The target is a chemotaxis phosphatase CheX-like domain-containing protein from a Deltaproteobacteria bacterium.

Target sequence: MSLRNSWGRNFQGMRDLIRQIFPEIMEKMFFMVPEELEGGTLMPRGDFVAEITLQGEREITVRILVPESLASAMAKNLLPDEEPSGERLKDILKELANMLGGNLIVSLGSGWKLGLPRVYEGVEAFGLIGGIEPALEYDIDGEPLAIYLEE

Starting minibinder sequence: NIYLEFIQRGLDQIVENLDEGNYPDLIGALEYLYFALQKEKEVLLSKIKDEEKREKIKKAFDEKSEEIKELRKEVERRFEEAENN

This is the structural model for those sequences.
């Protein structure tokens, strides 16, 4: 089996924007500092796929693969006195996708609209990723996170 | 090995969805698991110098890789059958 490139040859600008935006979101909202990884250094394992669509002159889908352990840590950083439920984890991941997509739309300019965030798990989440190579990979407190771009 | 357990849980979910699953989604999920397994194998083998330990890890990952390939063949068989009917 061979990987397909998830970011295509024209996504370099989007990758650069995400490099600027995503770490800011994680640091300011979740008090976590992502470390970007070169491709092939960590396994992109995860349990959830958060998805949001950017709609303008073309349609771009952003997907974020997140392990449950990382999602749980994000939830606890927001509300330390509560054990996060599965519904709470999905809500937090929808908010992450919404914040990333919203900031990307601002940078892309007028004529772009933000779709509604969705979160998938299990076979459905894995099926959306498939053999696509991530656009960006991060290490966050020893946990992997991968971002995918698809047109 | 905690990573092989992750792969196995993914395979178990695919088996649970064989009768009701969307075959393209199942194939995609198998591609994901295969890619994830191969990348972890490469990383682990690059870090371990003990020949006995390397061989044990290689064998375990290769066996899991074959399990993924076998399940993919079954999913593809079902997909082809469904398209012909």
């Amino acid at each position: 089996m061979s990987l397909r490139n998830s970011w295509g040859r024209n996504f370099q600008g989007m990758r650069d924007l995400i490099r600027q935006i995503f770490p800011e979101i994680m640091e300011k909202m979740f008090f976590m500092v992502p470390e970007e990884l070169e491709g092939g250094t960590l396994m992109p394992r995860g349990d959830f796929v958060a998805e949001i669509t950017l709609q303008g002159e073309r349609e771009i889908t952003v997907r974020i693969l997140v392990p449950e352990s990382l999602a749980s840590a994000m939830a606890k950083n927001l509300l330390p006195d509560e054990e996060p439920s599965g519904e709470r984890l999905k809500d937090i991941l929808k908010e992450l996708a919404n914040m990333l997509g919203g900031n990307l739309i601002v940078s892309l300019g007028s004529g772009w609209k933000l779709g509604l965030p969705r979160v998938y798990e299990g076979v459905e989440a894995f099926g959306l990723i498939g053999g696509i190579e991530p656009a960006l990979e991060y290490d966050i407190d020893g946990e992997p996170l991968a971002i995918y771009l698809e047109e | 090995n905690i990573y092989l357990e992750f792969i196995q849980r993914g395979l178990d979910q695919i088996v649970e969805n064989l009768d009701e699953g969307n075959y393209p989604d199942l194939i995609g999920a198998l591609e994901y698991l295969y890619f994830a397994l191969q990348k972890e194998k490469e990383v682990l083998l690059s870090k371990i110098k003990d020949e006995e330990k390397r061989e044990k890890i290689k064998k375990a990952f290769d066996e899991k890789s074959e399990e993924i390939k076998e399940l993919r063949k079954e999913v593809e068989r079902r997909f082809e059958e469904a398209e012909n009917n």

All the structures and binding outcomes described here are computed predictions, not measurements.

What happens with Phe6→Trp in the binder's first helix, where the phenylalanine rests against the target's Arg45 and Phe126?

Result: The mutant is a better predicted binder than the starting design and becomes the reference, the design on which further edits are made and judged. Trp6 keeps those contacts and adds a hydrogen bond to target Asp47, while binder Phe35 and Lys39 reach target Met43 and Leu42, respectively. A ring that can donate a hydrogen bond probably suits this partly polar site.

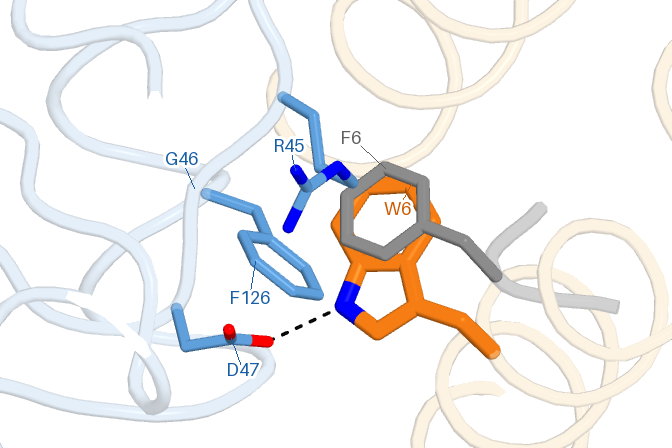
Phe6→Trp beside target Arg45, Gly46, Asp47 and Phe126, with the old side chain gray, the new one orange and the target's residues blue. Throughout, dashed lines are the polar contacts of just the one model drawn; some don't hold up in repeat predictions, and the text doesn't count them.

Binder Trp6 lies against target Arg45 and Phe126 and hydrogen-bonds to Asp47. How does Trp6→Tyr compare?

Result: Tyrosine is superior by the score and is carried forward. It still meets Arg45 and Phe126, but gives up Asp47 to touch target Gly46 and hydrogen-bond to its backbone. The hydroxyl may be better placed for this loop than the tryptophan's ring nitrogen.

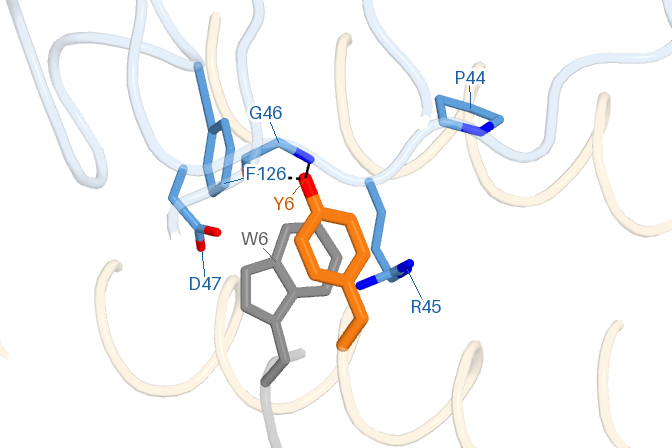
Trp6→Tyr with target Pro44 through Asp47 and Phe126.

Gly28, in the binder's second helix, only grazes target Phe126, Gly127 and Gly130. What does Gly28→Ile do?

Result: The edit is predicted to weaken binding greatly, and Gly28 stays. The complex cannot be modelled reliably, so the new contacts are unknown. Plausibly, the helix passes too close to the target's glycines to admit a branched side chain.

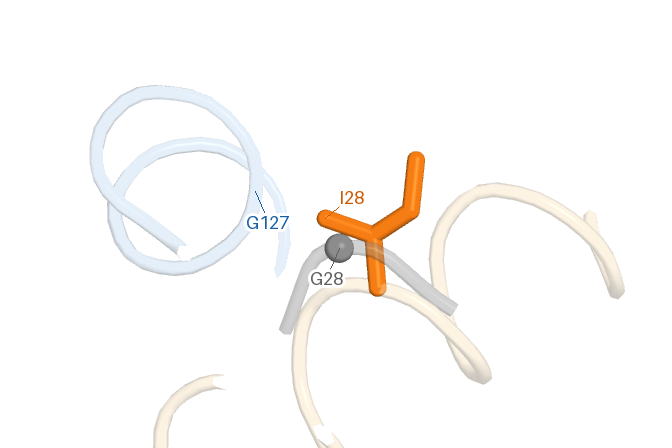
Gly28→Ile opposite target Gly127.

How does Ile14→Met fare, given that this isoleucine in the binder's first helix just brushes target Val123?

Result: This mutant is a poorer predicted binder and is set aside. Met14 settles against Val123, as do binder Asn17 and Leu26, but binder Tyr6 and Leu33 lose target Phe126. Closer contact with the valine may come at the cost of more useful packing around the aromatic ring.

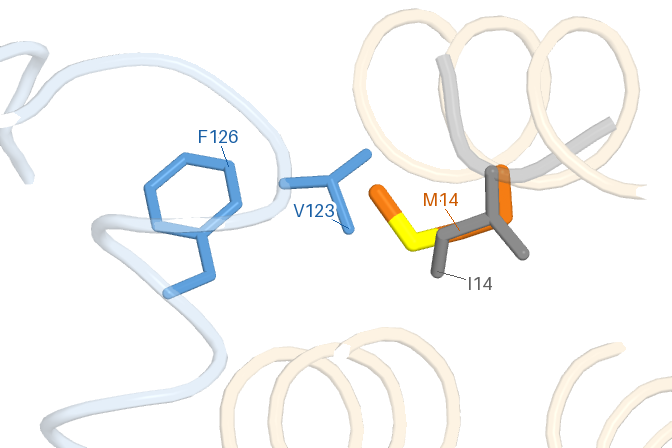
Ile14→Met near target Val123 and Phe126.

Phe35, in the binder's second helix, leans on Gly131 in a target loop. What follows from Phe35→Glu?

Result: Glutamate is inferior by the score, so Phe35 remains. Glu35 still touches Gly131 and hydrogen-bonds to its backbone, while binder Tyr32 loses target Gly130. The new bond probably does not repay the loss of a nonpolar ring and the cost of drawing a charge partly out of water.

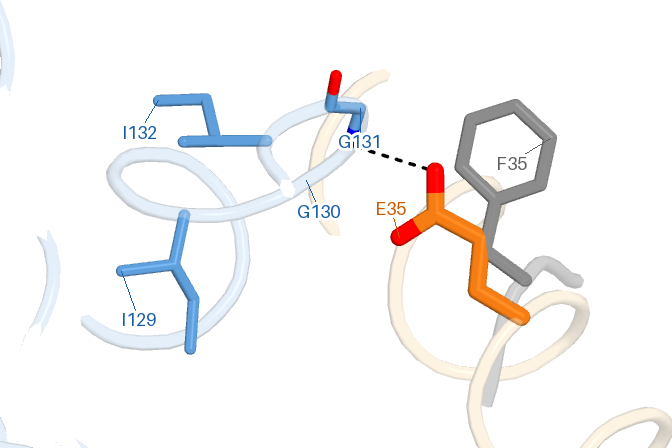
Phe35→Glu alongside target Ile129 through Ile132.

What is the effect of Glu40→Trp, at a position in the binder's second helix that contacts target Met43?

Result: Predicted binding is about the same, and the reference stands. Trp40 lies against target Met43 and Pro44 and hydrogen-bonds to the Pro44 backbone. The contacts do not explain why these additions bring no advantage.

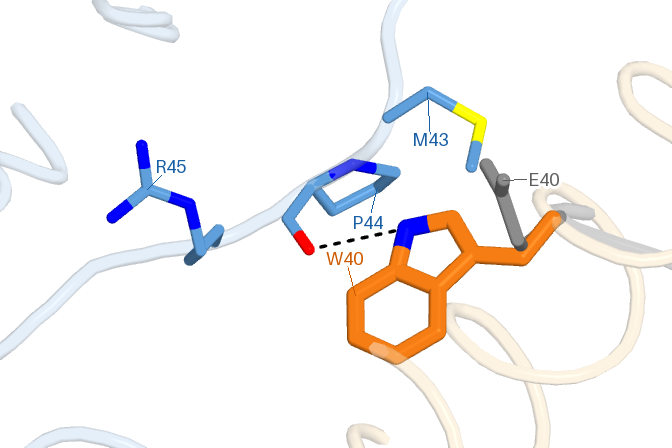
Glu40→Trp with target Met43, Pro44 and Arg45.

Ile2, in the binder's first helix, has no lasting contact with the target, and Asp25, in the second, skims target Val123 and Gly127. What do Ile2→Glu and Asp25→Leu do together?

Result: The pair is predicted to strengthen binding, and both edits enter the reference. Glu2 also makes no lasting contact, whereas Leu25 fits against target Val123, Glu124 and Gly127, and binder Gln13 gains a hydrogen bond to the Val123 backbone. Leucine may help by adding nonpolar surface and removing a negative charge near Glu124, but neither edit is tested alone, so the credit cannot be divided.

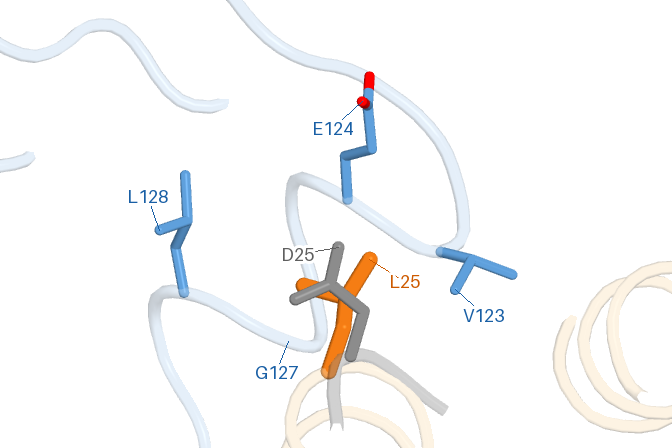
Asp25→Leu facing target Val123, Glu124, Gly127 and Leu128.

Binder Tyr6 contacts target Arg45, Gly46 and Phe126, with a hydrogen bond to the Gly46 backbone. What comes of Tyr6→Ser?

Result: The mutant is far inferior by the score, and tyrosine is kept. Ser6 has no stable hold on the target, and binder Leu25, Tyr32 and Val43 also lose contacts. A hydroxyl alone seems insufficient, since the ring supplies both packing surface and the reach to the loop.

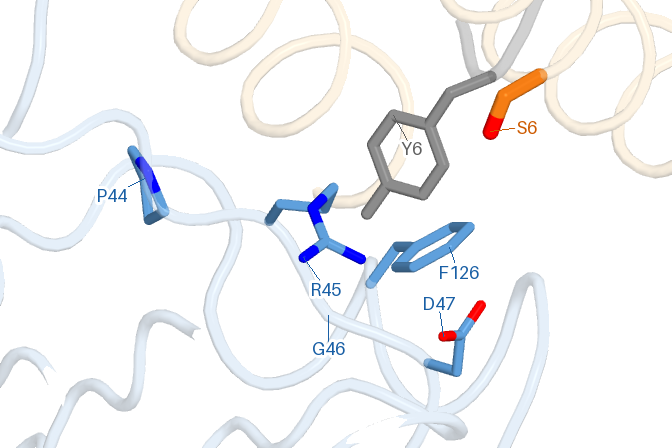
Tyr6→Ser with target Pro44 through Asp47 and Phe126.

Binder Ile14 makes only glancing contact with target Val123. How does the design respond to Ile14→Arg?

Result: It becomes a much poorer predicted binder, with no dependable placement on the target, and the edit is dropped. A long, charged side chain probably fits badly beside the nonpolar valine. Taken with the methionine mutant, this suggests that the position prefers a compact hydrophobic residue.

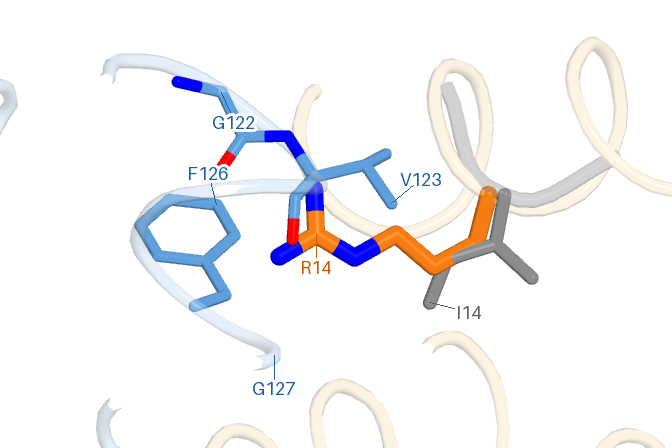
Ile14→Arg, laid onto the earlier design's pose, near target Gly122, Val123, Phe126 and Gly127.

Gln13, in the binder's first helix, hydrogen-bonds to the backbone of target Val123. What does Gln13→Asn change?

Result: The mutant is about level with the reference by the score, and Gln13 stays. The shorter amide loses the bond and only skirts target Gly122 and Val123, while binder Ile14 and Asn17 gain contact with Val123. Either the bond contributes little or the new packing may offset its loss.

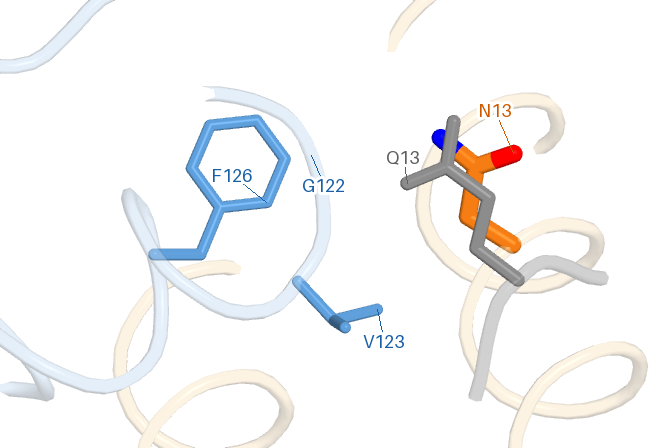
Gln13→Asn beside target Gly122, Val123 and Phe126.

Binder Leu25 sits against target Val123, Glu124 and Gly127, and binder Phe35 now covers target Gly131, Glu133 and Pro134. How does a mutant with Leu25→Tyr and Phe35→Ala perform?

Result: These edits are predicted to weaken binding sharply, and neither is kept. Tyr25 touches target Glu124 and Leu128 but leaves Val123 and Gly127, while Ala35 makes no consistent contact. A worse fit at position 25 and lost surface at 35 could both contribute, in unknown shares.

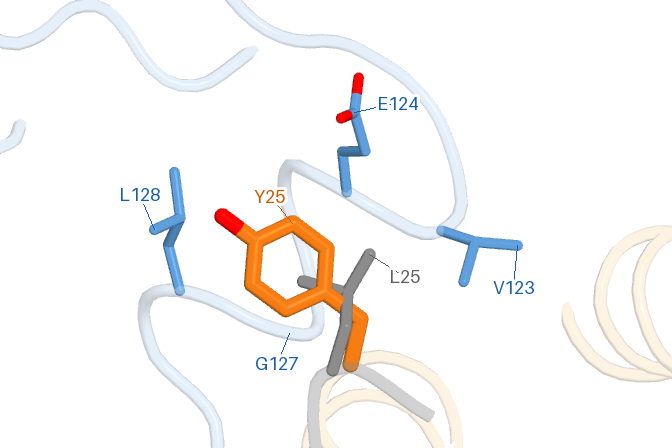
Leu25→Tyr with target Val123, Glu124, Gly127 and Leu128.

What about Leu25→Phe alone, replacing the binder leucine that meets target Val123, Glu124 and Gly127?

Result: Phenylalanine makes a poorer predicted binder, so Leu25 remains. Of those partners, Phe25 retains only Glu124. Since both side chains are hydrophobic, shape is the likely cause: a flat ring may follow this target helix less closely than leucine does.

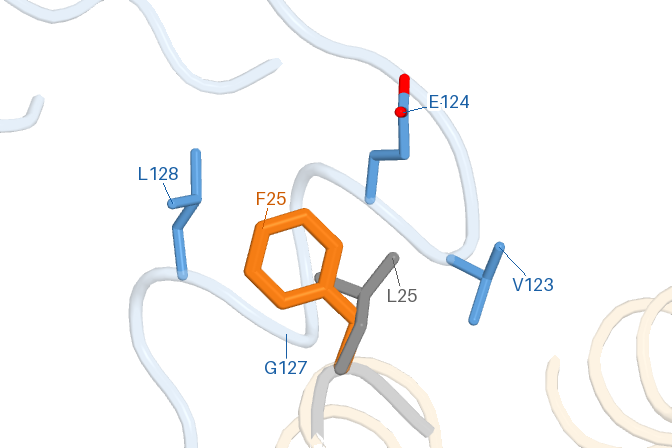
Leu25→Phe facing target Val123, Glu124, Gly127 and Leu128.

In the current reference, binder Glu40 has just a faint contact with target Leu42. What happens with Glu40→Ala?

Result: Superior by the score, this mutant becomes the reference. Ala40 nestles against target Met43, as does binder Tyr3, and binder Lys39 shifts from Met43 to target Pro44. A small, uncharged residue may let this loop settle against the binder. That would also fit the tryptophan mutant, whose bulk could cancel the benefit of removing the charge.

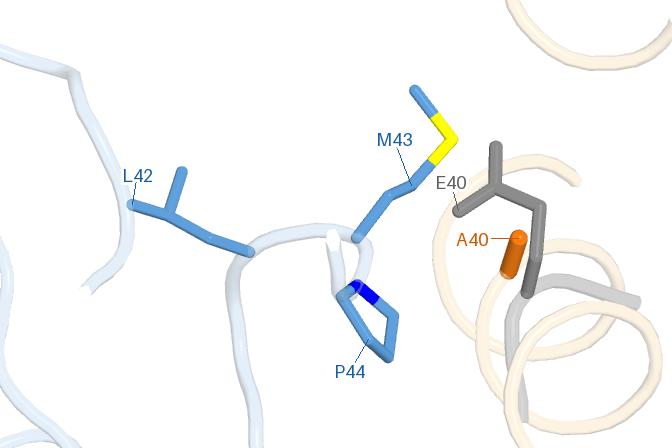
Glu40→Ala next to target Leu42, Met43 and Pro44.

Val43, in the binder's second helix, lies along the target loop from Gly40 to Met43. Where does Val43→Ser leave the design?

Result: Predicted binding hardly moves, and valine is retained. Ser43 trades the packing for a hydrogen bond to the backbone of target Thr41, and binder Tyr34 and Phe35 pick up contacts elsewhere. The gains and losses appear to balance.

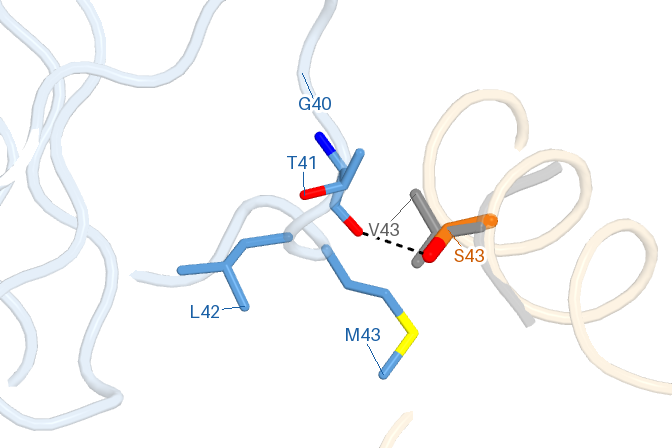
Val43→Ser along target Gly40, Thr41, Leu42 and Met43.

In the binder's second helix, Leu25 now contacts target Glu124 and Gly127, and Ala36 scarcely reaches target Pro44. What is the joint effect of Leu25→Ala and Ala36→Leu?

Result: The mutant is a far poorer predicted binder, and both edits are discarded. Ala25 only grazes target Val123 and Gly127. Leu36 presses against target Met43, Pro44 and Arg45, and the Pro44 backbone swaps its hydrogen bond from binder Tyr3 to binder Tyr32. Lost packing at position 25, crowding at 36 or both could be responsible.

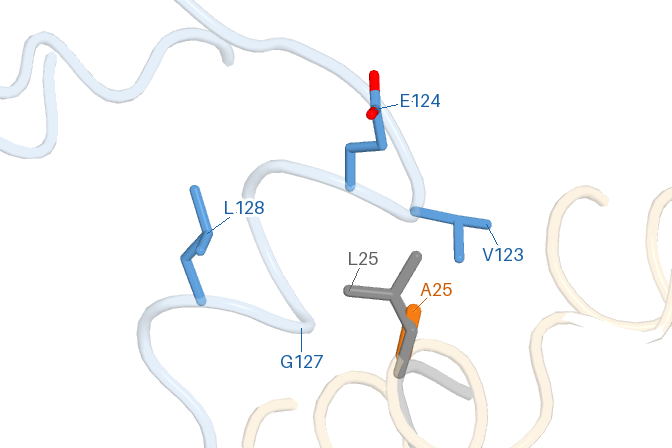
Leu25→Ala near target Val123, Glu124, Gly127 and Leu128.

Ala29, in the binder's second helix, touches target Phe126. How does Ala29→Phe compare?

Result: The two designs are roughly equal by the score, and Ala29 stays. Phe29 reaches target Val123 as well as Phe126, but binder Tyr6 and Leu33 lose Phe126, and binder Gln13 loses its hydrogen bond. The larger side chain seems to displace about as much as it adds.

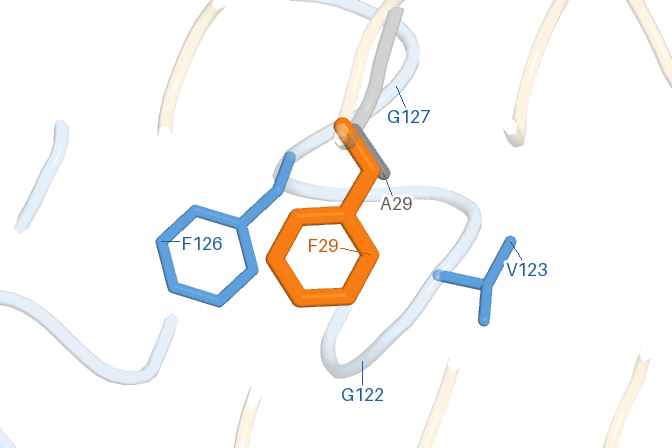
Ala29→Phe with target Gly122, Val123, Phe126 and Gly127.

Leu33, one turn along the same binder helix, also rests on target Phe126. What does Leu33→Lys do?

Result: Lysine is predicted to weaken binding and is not adopted. Lys33 still touches Phe126, but binder Tyr6 loses that contact, and binder Gln13 no longer bonds to target Val123. A charge probably unsettles the nonpolar cluster around the ring.

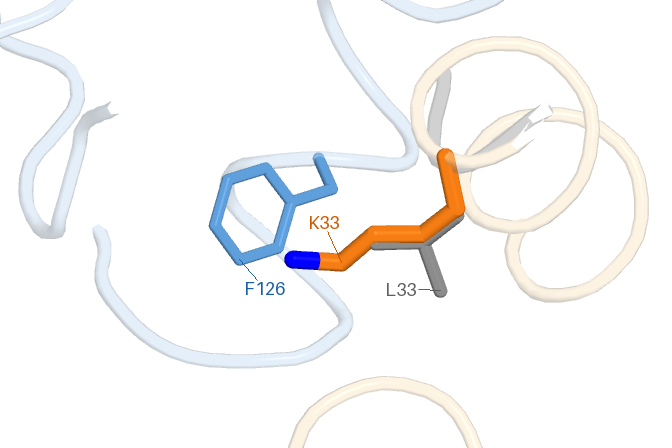
Leu33→Lys beside target Phe126.

Glu31, in the binder's second helix, lies against target Gly130 and Gly131. What follows from Glu31→Gln?

Result: Predicted binding is essentially unchanged, and Glu31 is kept. Gln31 holds Gly130 but not Gly131, and the bond from binder Gln13 to target Val123 is lost. The negative charge at position 31 appears to matter little.

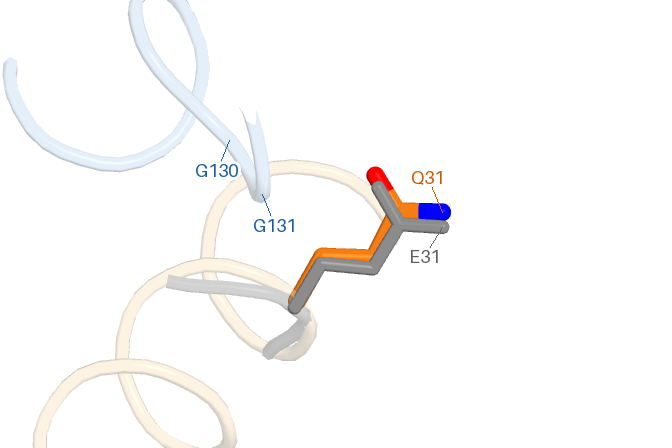
Glu31→Gln next to target Gly130 and Gly131.

The best design overall is the reference established by Glu40→Ala, which also carries Ile2→Glu, Phe6→Tyr and Asp25→Leu. It is a far better predicted binder than the starting design, and its interface is modelled with confidence.

Final sequence: NEYLEYIQRGLDQIVENLDEGNYPLLIGALEYLYFALQKAKEVLLSKIKDEEKREKIKKAFDEKSEEIKELRKEVERRFEEAENN

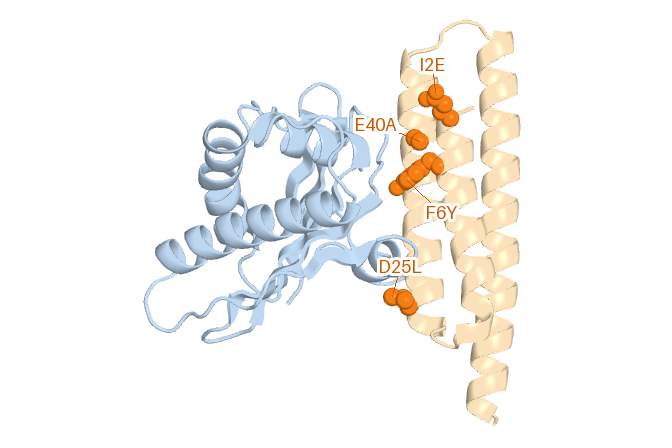
The whole final complex, with the target pale blue, the binder pale orange and the side chains that differ from the start as orange spheres.

The predictions favor a binder that surrounds target Phe126 with uncharged side chains, here Tyr6, Ala29, Tyr32 and Leu33. Binder position 6 does best with an aromatic ring that can also hydrogen-bond, with tyrosine ahead of tryptophan. At binder position 25, facing target Glu124 and Gly127, the preferred residue is leucine, although only its advantage over phenylalanine is tested in isolation.

The target loop from Gly40 to Pro44 is held by binder Tyr3, Lys39, Ala40 and Val43, and the predictions favor a small, neutral side chain at binder position 40. There is some latitude elsewhere in the binder, where Asn13, Phe29, Gln31 and Ser43 are each tolerated without gain.

The predictions also favor keeping the binder's Gly28, Ile14, Leu33 and Phe35. They argue against branched bulk at 28, longer side chains at 14, a positive charge at 33, a negative one at 35 and removal of the ring at 6. On this target, an added contact or hydrogen bond is no guarantee of better predicted binding, particularly when it disturbs the packing around Phe126.